A binder for this bacterial Ig-like domain-containing protein has to grip a face built mostly of beta strands, where a few hydrophobic side chains lie among hydroxyl groups and charges of both signs. Covering the greasy parts means taking water away from their polar neighbors, which then need other partners.

The target sequence is: MKNNLRLAWLPLAFFLLLASSTLWSADLVTGKWNCSGKGPDDEDVQFVLDLKQSGEKVTGTLTVGDDTYDISDGSIQGNSLELVTDIKGNHYVSTAIVESHKITASWKNDGGQTGHWEGEKTN

The starting binder, a nanobody, is: DVQLQESGGGSVQAGGSLTLSCTASGLSFDYDLMGWYRQAPGKERELIATIDYDGETIYKDSVQGRFIITRDNTGDNTKSTVTLQMNRLKPEDTAVYYCNTRGRGGREHTWGQGTRVTVSS

Structure prediction before any mutation:
């Protein structure tokens, strides 16, 4: 690359470039996701996630039928996604692998019940 | 302190199999997802399979049906062995494979040193 950087500014500019490369995350999750899985009573459940990613933070909503719930905590690191949702007083933690148009996930609630769900991106 | 040690990497022809192993110690009561990541040359490190303490698993599509993650929690609740059986290996599975664990909240990771897998045509 260029050797014409001035010595007085090179250390600061150089540090900023190195630091910024370690803070960048690709946006894998922003958008709407049509999801399906099994609920705690082994019932088929379909829901929509409307997610927004900002850095490693993920926010959004989960809609089941006419009911919409906020994502209470969400994070992504690389392709590893975690979502926390409180639904009718029940605390659900989902752990997921994100691919370009697919989420594959498991969920666990406070009662020790577990299940799986998957999502496909609509856009 | 959590300590992870991987083993089982090596070279294999396409279509072959390898078994990776990860021994974990120093785990806590409030754990913990364990998993395998891989990093191919020129690519970002990616999560390919996870397993929790109760044996619940998820897989990335490209390894589903070919890779099997299992977990044996021996002794007290401070030790585990996690195994990745890799079948029908393809050249695109060539990578350094890392064992990983993370605490609740998903943000603190402990990594092994990595074990190299090479799949030749």
């Amino acid at each position: 690359m260029k050797n014409n950087l001035r010595l007085a500014w090179l250390p600061l500019a150089f540090f900023l470039l190195l630091a910024s490369s370690t803070l960048w995350s690709a946006d894998l999750v922003t958008g709407k996701w049509n999801c399906s899985g099994k609920g705690p009573d082994d019932e088929d459940v379909q829901f929509v996630l409307d997610l927004k990613q900002s850095g490693e933070k993920v926010t959004g909503t989960l809609t089941v039928g006419d009911d919409t719930y906020d994502i209470s905590d969400g994070s992504i690191q690389g392709n590893s996604l975690e979502l926390v949702t409180d639904i009718k007083g029940n605390h659900y933690v989902s752990t997921a692998i994100v691919e370009s148009h697919k989420i594959t996930a498991s969920w666990k609630n406070d009662g020790g019940q577990t299940g799986h769900w998957e999502g496909e991106k609509t856009n | 302190d959590v300590q992870l040690q991987e083993s089982g990497g090596g070279s294999v022809q396409a279509g072959g199999s390898l078994t990776l192993s990860c021994t974990a110690s120093g785990l806590s009561f409030d754990y913990d997802l364990m998993g395998w990541y891989r990093q191919a040359p020129g690519k970002e490190r990616e999560l390919i399979a996870t397993i929790d303490y109760d044996g619940e698993t998820i897989y990335k599509d490209s390894v589903q049906g070919r890779f099997i993650i299992t977990r044996d929690n021996t002794g007290d609740n401070t030790k585990s062995t996690v195994t990745l059986q890799m079948n029908r290996l393809k050249p695109e599975d060539t990578a350094v494979y890392y064992c990983n664990t993370r605490g609740r909240g998903g943000r603190e990771h402990t990594w092994g040193q990595g074990t190299r897998v090479t799949v030749s045509s």

Residues are numbered sequentially along each chain, without an antibody numbering scheme. All structures and effects on binding here are computed by a predictive model, and none is measured. Each variant is made from the baseline, the best design so far, and compared with it.

## Variant 1: Leu33 and Arg107

The binder's Leu33 changes to Ser and Arg107 to Gly. The leucine, in CDR1, rests on target Thr95, while the arginine, in CDR3, forms a salt bridge with target Asp73. Predicted binding strength is lower than the baseline's. Ser33 only grazes Thr95, and the salt bridge disappears. New CDR3 hydrogen bonds to target Ser75 and Glu82 apparently fail to compensate.

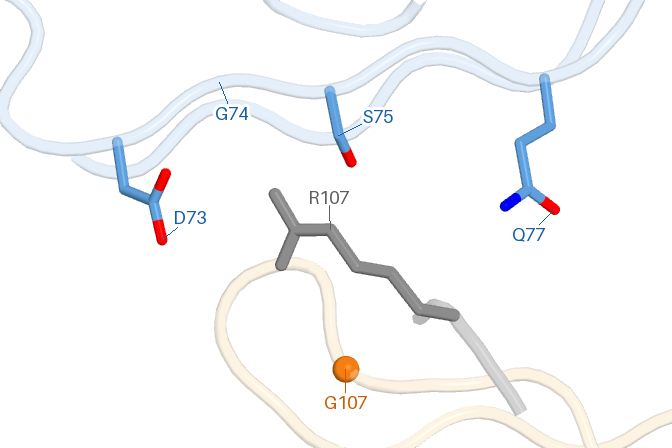
Arg107 to Gly near target Asp73, Ser75 and Gln77, with the old side chain gray, the new one orange and target residues blue. Here and below, any dashes link polar atoms that lie close in one sampled model; the text goes by what most predictions agree on, which may be fewer bonds.

## Variant 2: Leu33 and Tyr59

Leu33, against target Thr95, changes to Lys, and Tyr59, which brushes target Ile97 and Thr104 from CDR2, changes to Phe. The pair is expected to lower affinity sharply. Contacts stay much the same and do not explain the loss. A partly buried lysine charge could be costly, but so could the missing tyrosine hydroxyl.

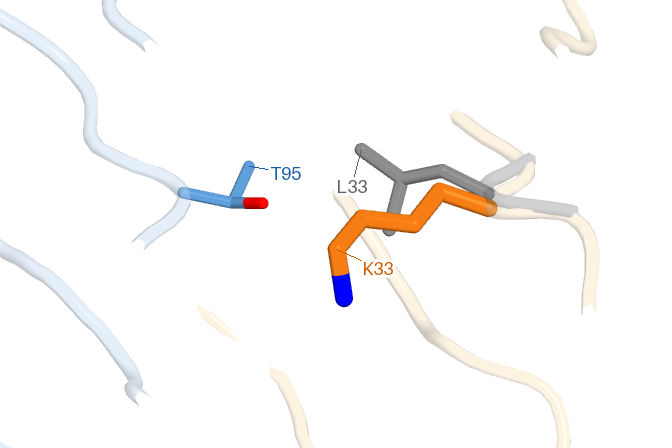
Leu33 to Lys beside target Thr95.

## Variant 3: Arg102 and Arg107

In CDR3, Arg102 changes to Trp and Arg107 to Thr, replacing the partners of target Ser80 and Asp73, respectively. For predicted binding, this is a non-event. The binder shifts, and Trp102 lies on target Thr95 and hydrogen-bonds to Glu82. These gains may offset the loss of salt bridges, including those from binder Asp52 and Asp54 to target Lys108.

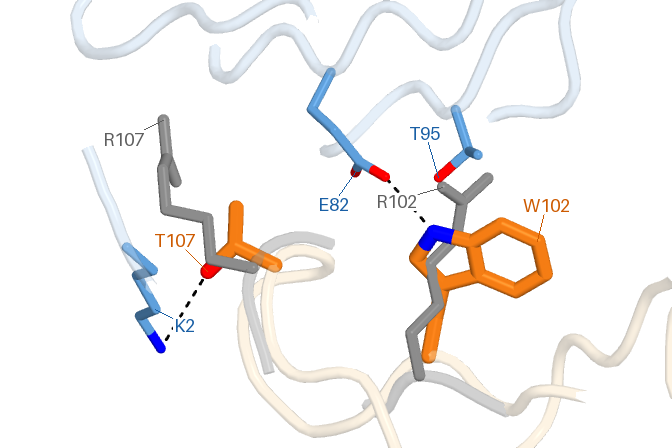
Arg102 to Trp and Arg107 to Thr near target Glu82 and Thr95, with the old binder laid onto the new pose.

## Variant 4: Ile58

Ile58 changes to Tyr. This CDR2 isoleucine nestles among target Thr95, Ala96, Ile97, Ala105 and Ser106. The modelled complex binds far less tightly than the baseline. No reliable binding arrangement emerges, which suggests that the patch cannot accommodate a long aromatic side chain.

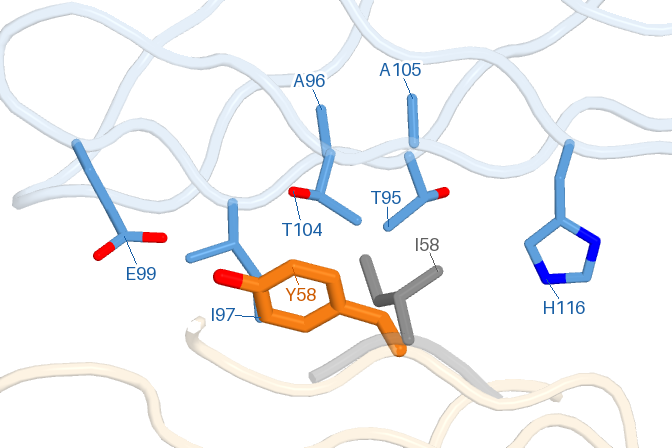
Ile58 to Tyr near target Thr95, Ile97 and Ala105, with the variant laid onto the earlier pose.

## Variant 5: Asp54 and Ile58

Asp54, which pairs with target Lys108, changes to Asn, and Ile58, on the patch around target Ile97, changes to Val. The binder is predicted to hold on about as tightly as the baseline does. Asn54 hydrogen-bonds to target Thr114, and Val58 still covers Ile97 and Ala105. Valine probably serves because it preserves a branched, nonpolar shape. Both salt bridges to Lys108 vanish with no evident net cost.

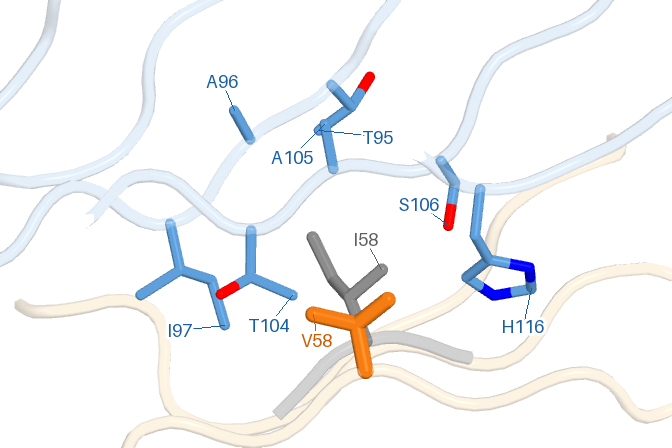
Ile58 to Val among target Ile97, Thr104 and Ala105.

## Variant 6: Arg107

Arg107, the partner of target Asp73, changes to Asn. The prediction leaves the binder about equally potent at binding. Asn107 hydrogen-bonds to target Ser75 instead. Exposed salt bridges compete with water, so this one may be worth little.

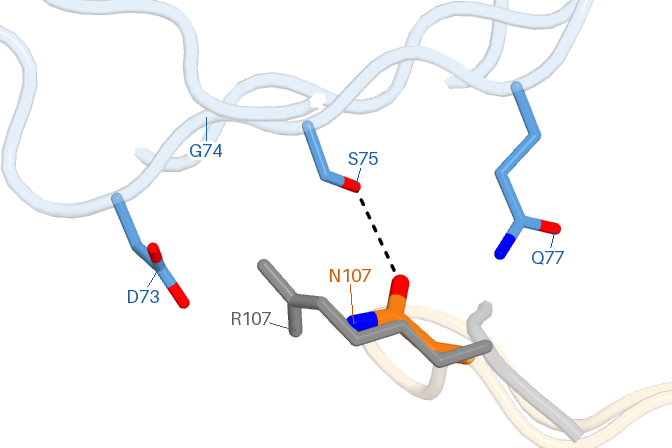
Arg107 to Asn near target Asp73 and Ser75.

## Variant 7: Glu56 and Arg107

Glu56, which leans on target Thr114 from CDR2, changes to Ser, and Arg107, paired with target Asp73, changes to Leu. Computed binding strength seems level with the baseline. Neither new side chain makes much contact, but the binder moves, and its Asp54 and His109 find hydrogen bonds to target Thr114 and Glu82. This polar surface appears to offer interchangeable partners.

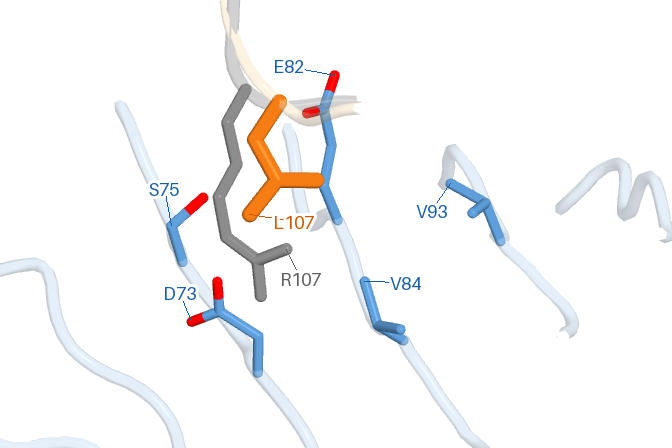
Arg107 to Leu near target Asp73, Ser75 and Glu82, with the old binder laid onto the new pose.

## Variant 8: Tyr59

Tyr59, in only glancing contact with target Ile97 and Thr104, changes to Leu. This is expected to lower affinity. Leu59 still brushes Ile97, but nearby binder Thr57 loses its backbone hydrogen bond to target His116. The tyrosine may act indirectly, by holding CDR2 in shape.

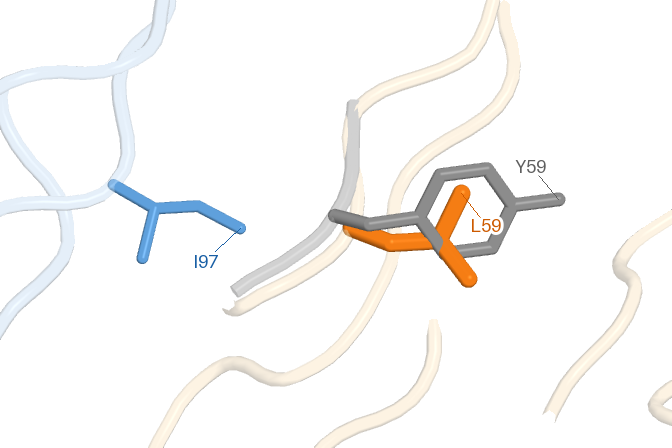
Tyr59 to Leu beside target Ile97.

## Variant 9: Ile58

Ile58, seated around target Ile97 and Ala105, changes to Pro. By prediction, this is a large loss for binding. Pro58 keeps target Thr95, Ile97 and Ala105 but loses Ala96 and Ser106. Since valine is tolerated, smaller size is an unlikely explanation on its own. Proline also restricts the backbone and removes its amide hydrogen, which may distort CDR2.

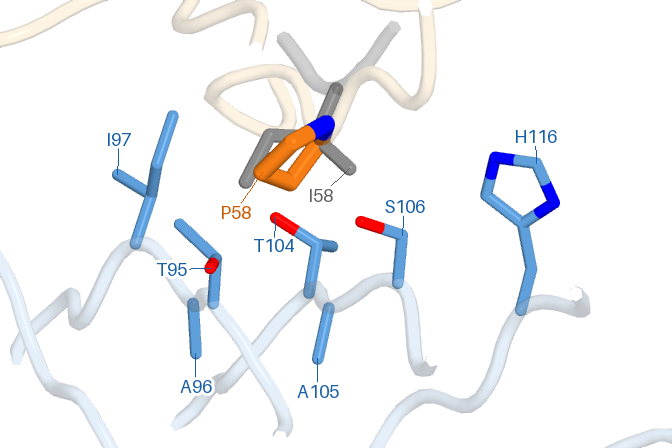
Ile58 to Pro among target Thr95, Ile97 and Ala105.

## Variant 10: Asp52 and Glu56

In CDR2, Asp52 changes to Tyr and Glu56 to Asp. The old residues pair with target Lys108 and touch Thr114, respectively. The modelled complex binds less tightly than the baseline. Yet Tyr52 hydrogen-bonds to target Thr95 and the backbone of Ser106, and Asp56 bonds to Ser106 and His116. The contacts leave the loss unexplained, though burying polar groups can cost more than their new bonds repay.

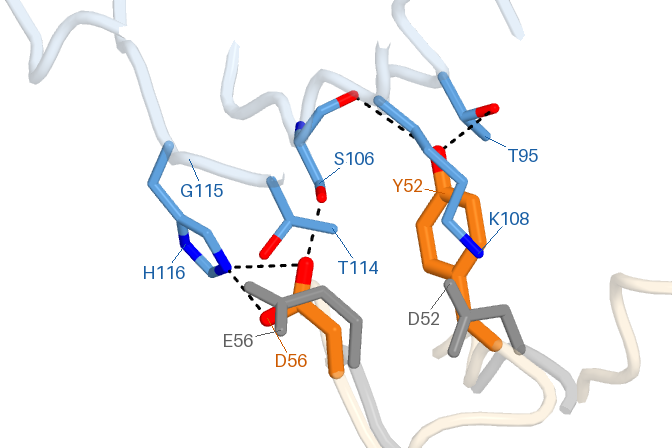
Asp52 to Tyr and Glu56 to Asp near target Ser106, Lys108 and His116.

## Variant 11: Arg102 and Arg107

Arg102 changes to Trp and Arg107 to His, giving up their bonds to target Ser80 and Asp73. The binder is predicted to hold on more tightly, and this variant becomes the baseline. In a shifted pose, Trp102 covers target Thr95, binder Ile58 reaches target His116, and the salt bridges to Lys108 are lost. Only position 107 differs from variant 3, so histidine matters in this pairing, although it has no persistent target contact to show why.

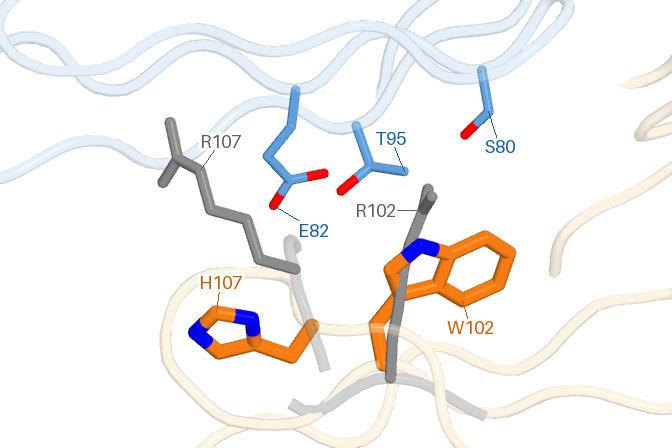
Arg102 to Trp and Arg107 to His near target Ser80, Glu82 and Thr95, with the old binder laid onto the new pose.

## Variant 12: Thr57 and Ile58

Thr57, now just grazing target His116, changes to Ser. Ile58, spanning target Ile97, Thr104, Ala105, Ser106 and His116, changes to Pro. Together they may render the binder far less potent at binding, according to the prediction. The model settles on no dependable pose. Proline is the likely cause, given its effect alone in variant 9.

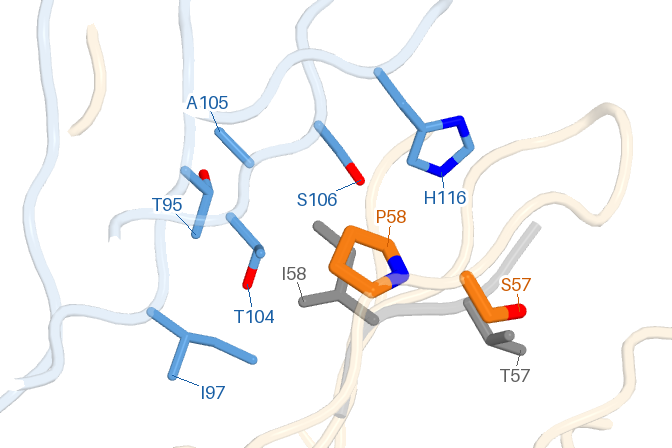
Thr57 to Ser and Ile58 to Pro near target Ile97, Ala105 and His116.

## Variant 13: Tyr31 and Leu33

In CDR1, Tyr31 changes to Arg and Leu33 to Ser. They lie against target Lys108 and Thr95, respectively. Predicted binding strength falls far below the baseline's. The binder shifts, Arg31 hardly reaches Lys108, and Ser33 has no lasting contact. Lost packing and a positive charge near the lysine could both contribute.

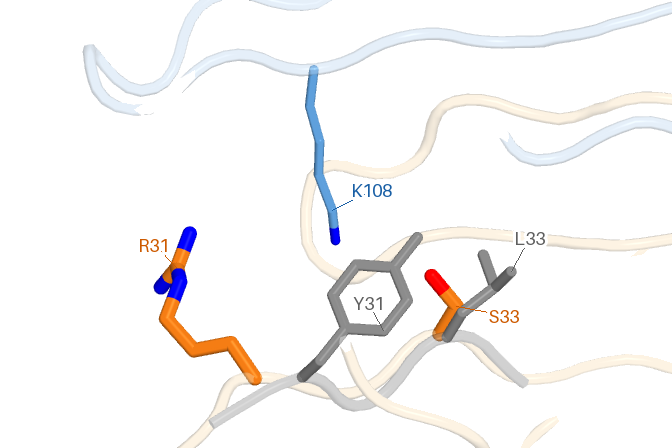
Tyr31 to Arg and Leu33 to Ser near target Lys108, with the old binder laid onto the new pose.

## Variant 14: Asp32 and Gly106

Asp32, a CDR1 residue with no stable target contact, changes to Ile. Gly106, which skims target Glu82 from CDR3, changes to Ala. The pair is expected to raise affinity, and both changes join the baseline. Ile32 settles on target Gly112 and Thr114, Ala106 meets Asp73, and binder Thr50 gains a hydrogen bond to target Ser106. Added nonpolar contact or a stiffer CDR3 may help, but neither change is tested alone.

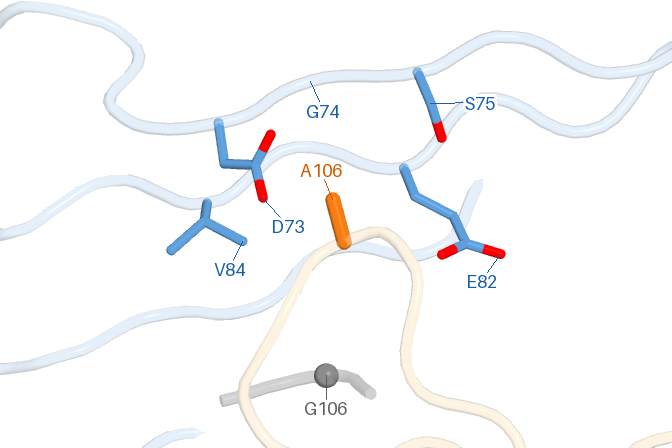
Gly106 to Ala near target Asp73, Gly74 and Glu82, with the old binder laid onto the new pose.

## Variant 15: Leu33 and Gly103

Leu33, now against target Ser106, Lys108 and Thr114, changes to Ala. Gly103 in CDR3, whose backbone hydrogen-bonds to Lys108, changes to Gln. The predicted result is a loss for binding. Neither replacement keeps a target contact, and the shifted pose pulls binder Ile32 off its patch. Alanine may be too short, or the loop may need glycine's flexibility.

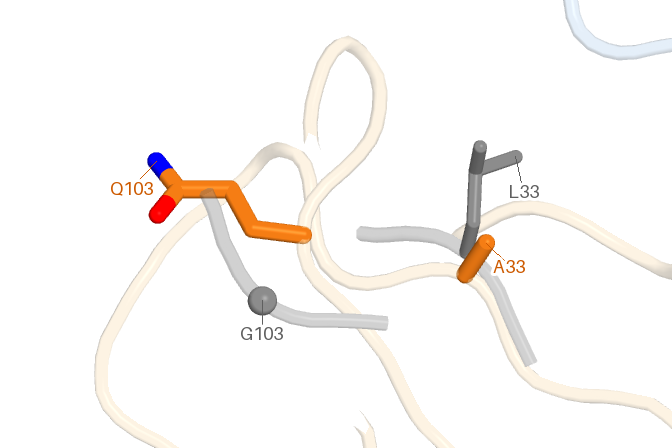
Leu33 to Ala and Gly103 to Gln, with the old binder laid onto the new pose and no target residue near enough to draw.

## Variant 16: Thr57

Thr57, in marginal contact with target His116, changes to Ala. The modelled complex binds more tightly, so Ala57 enters the baseline. The alanine touches His116 just as lightly, while in CDR1, binder Phe29 gains a backbone hydrogen bond to target Lys108. Local contacts do not explain the gain, which may reflect a subtle reseating of the binder.

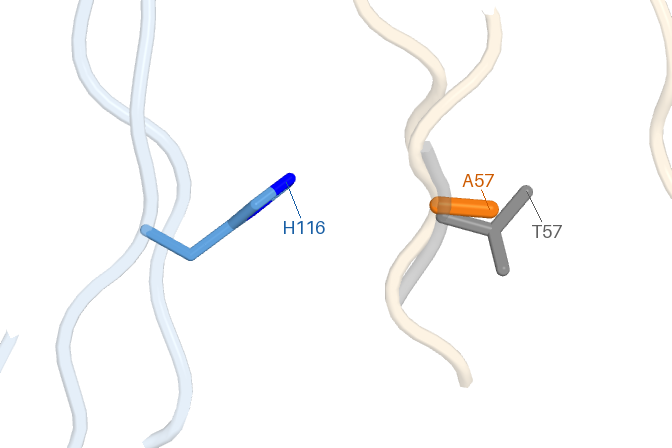
Thr57 to Ala beside target His116.

## Variant 17: Thr50

Thr50, which hydrogen-bonds to target Ser106 from CDR2, changes to Trp. The binder is predicted to hold on far more loosely than the baseline does. Trp50 lies on target Thr95, but the hydrogen bond is gone, and binder Phe29 loses its hold on target Lys108 and Asn109. The bulky ring probably disturbs the fit well beyond its own site.

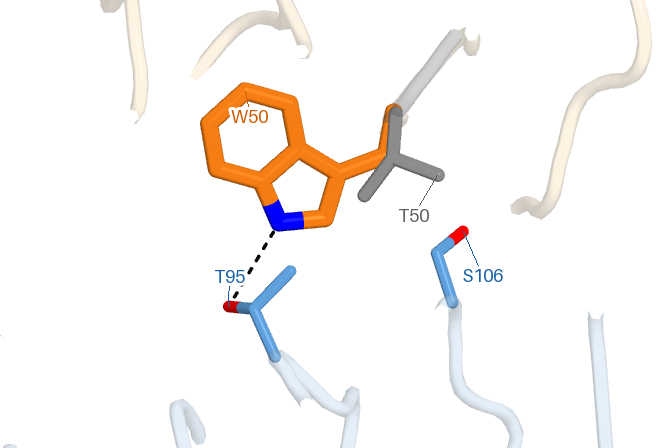
Thr50 to Trp near target Thr95 and Ser106.

## Variant 18: Ile32 and Glu56

Ile32, against target Lys108, Gly112 and Thr114, changes to Leu, and Glu56, against target His116, changes to Gln. Predicted potency of binding stays about equal to the baseline's, and the changes are not kept. Leu32 covers the same residues, while Gln56 loses contact. Position 32 seems to accept either aliphatic shape.

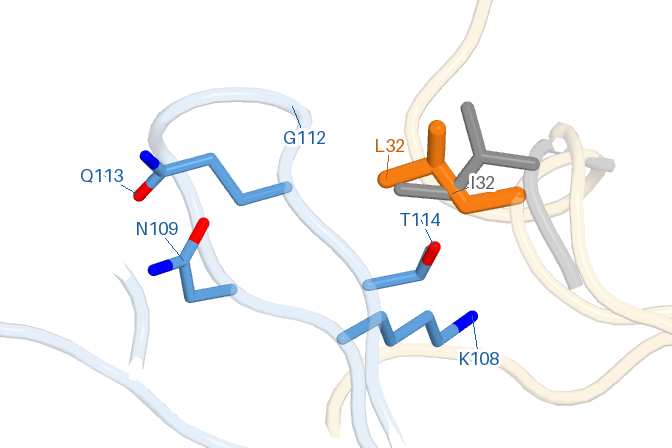
Ile32 to Leu among target Lys108, Gly112 and Thr114.

## What the target asks of a binder

The best design is variant 16, which carries Asp32 to Ile, Thr57 to Ala, Arg102 to Trp, Gly106 to Ala and Arg107 to His. It is predicted to bind far better than the starting nanobody, through a confidently modelled interface.

Its sequence is: DVQLQESGGGSVQAGGSLTLSCTASGLSFDYILMGWYRQAPGKERELIATIDYDGEAIYKDSVQGRFIITRDNTGDNTKSTVTLQMNRLKPEDTAVYYCNTWGRGAHEHTWGQGTRVTVSS

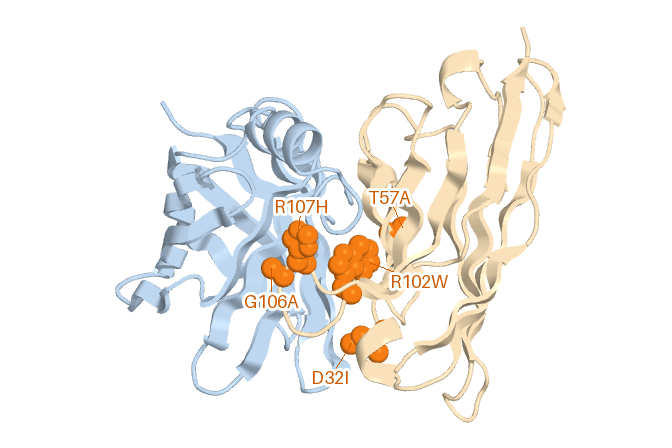
The final complex, with the target pale blue, the binder pale orange and side chains that differ from the start as orange spheres.

The predictions favor a branched aliphatic residue at binder position 58, over target Ile97 and Ala105, supported by a small hydrogen-bonding Thr50 facing target Ser106 and by alanine at 57. In CDR1, they favor nonpolar cover around target Lys108, from Phe29, Ile or Leu at 32, and Leu33. Every variant replacing Leu33 fares worse, though each carries a second change.

In CDR3, the favored combination places Trp102 on target Thr95 and Glu82, Ala106 against Asp73, and His107 in hydrogen bonds with Gln77 and Glu82. The framework adds contacts that no variant tests, from binder Tyr37, Leu47 and Asp61 to target Ser80, Asn79 and Lys102, respectively.

The starting salt bridges to target Asp73 and Lys108 appear dispensable. What the predictions argue against is proline or tyrosine at binder position 58, a bulky ring at 50, and replacing Tyr59, even though it scarcely meets the target.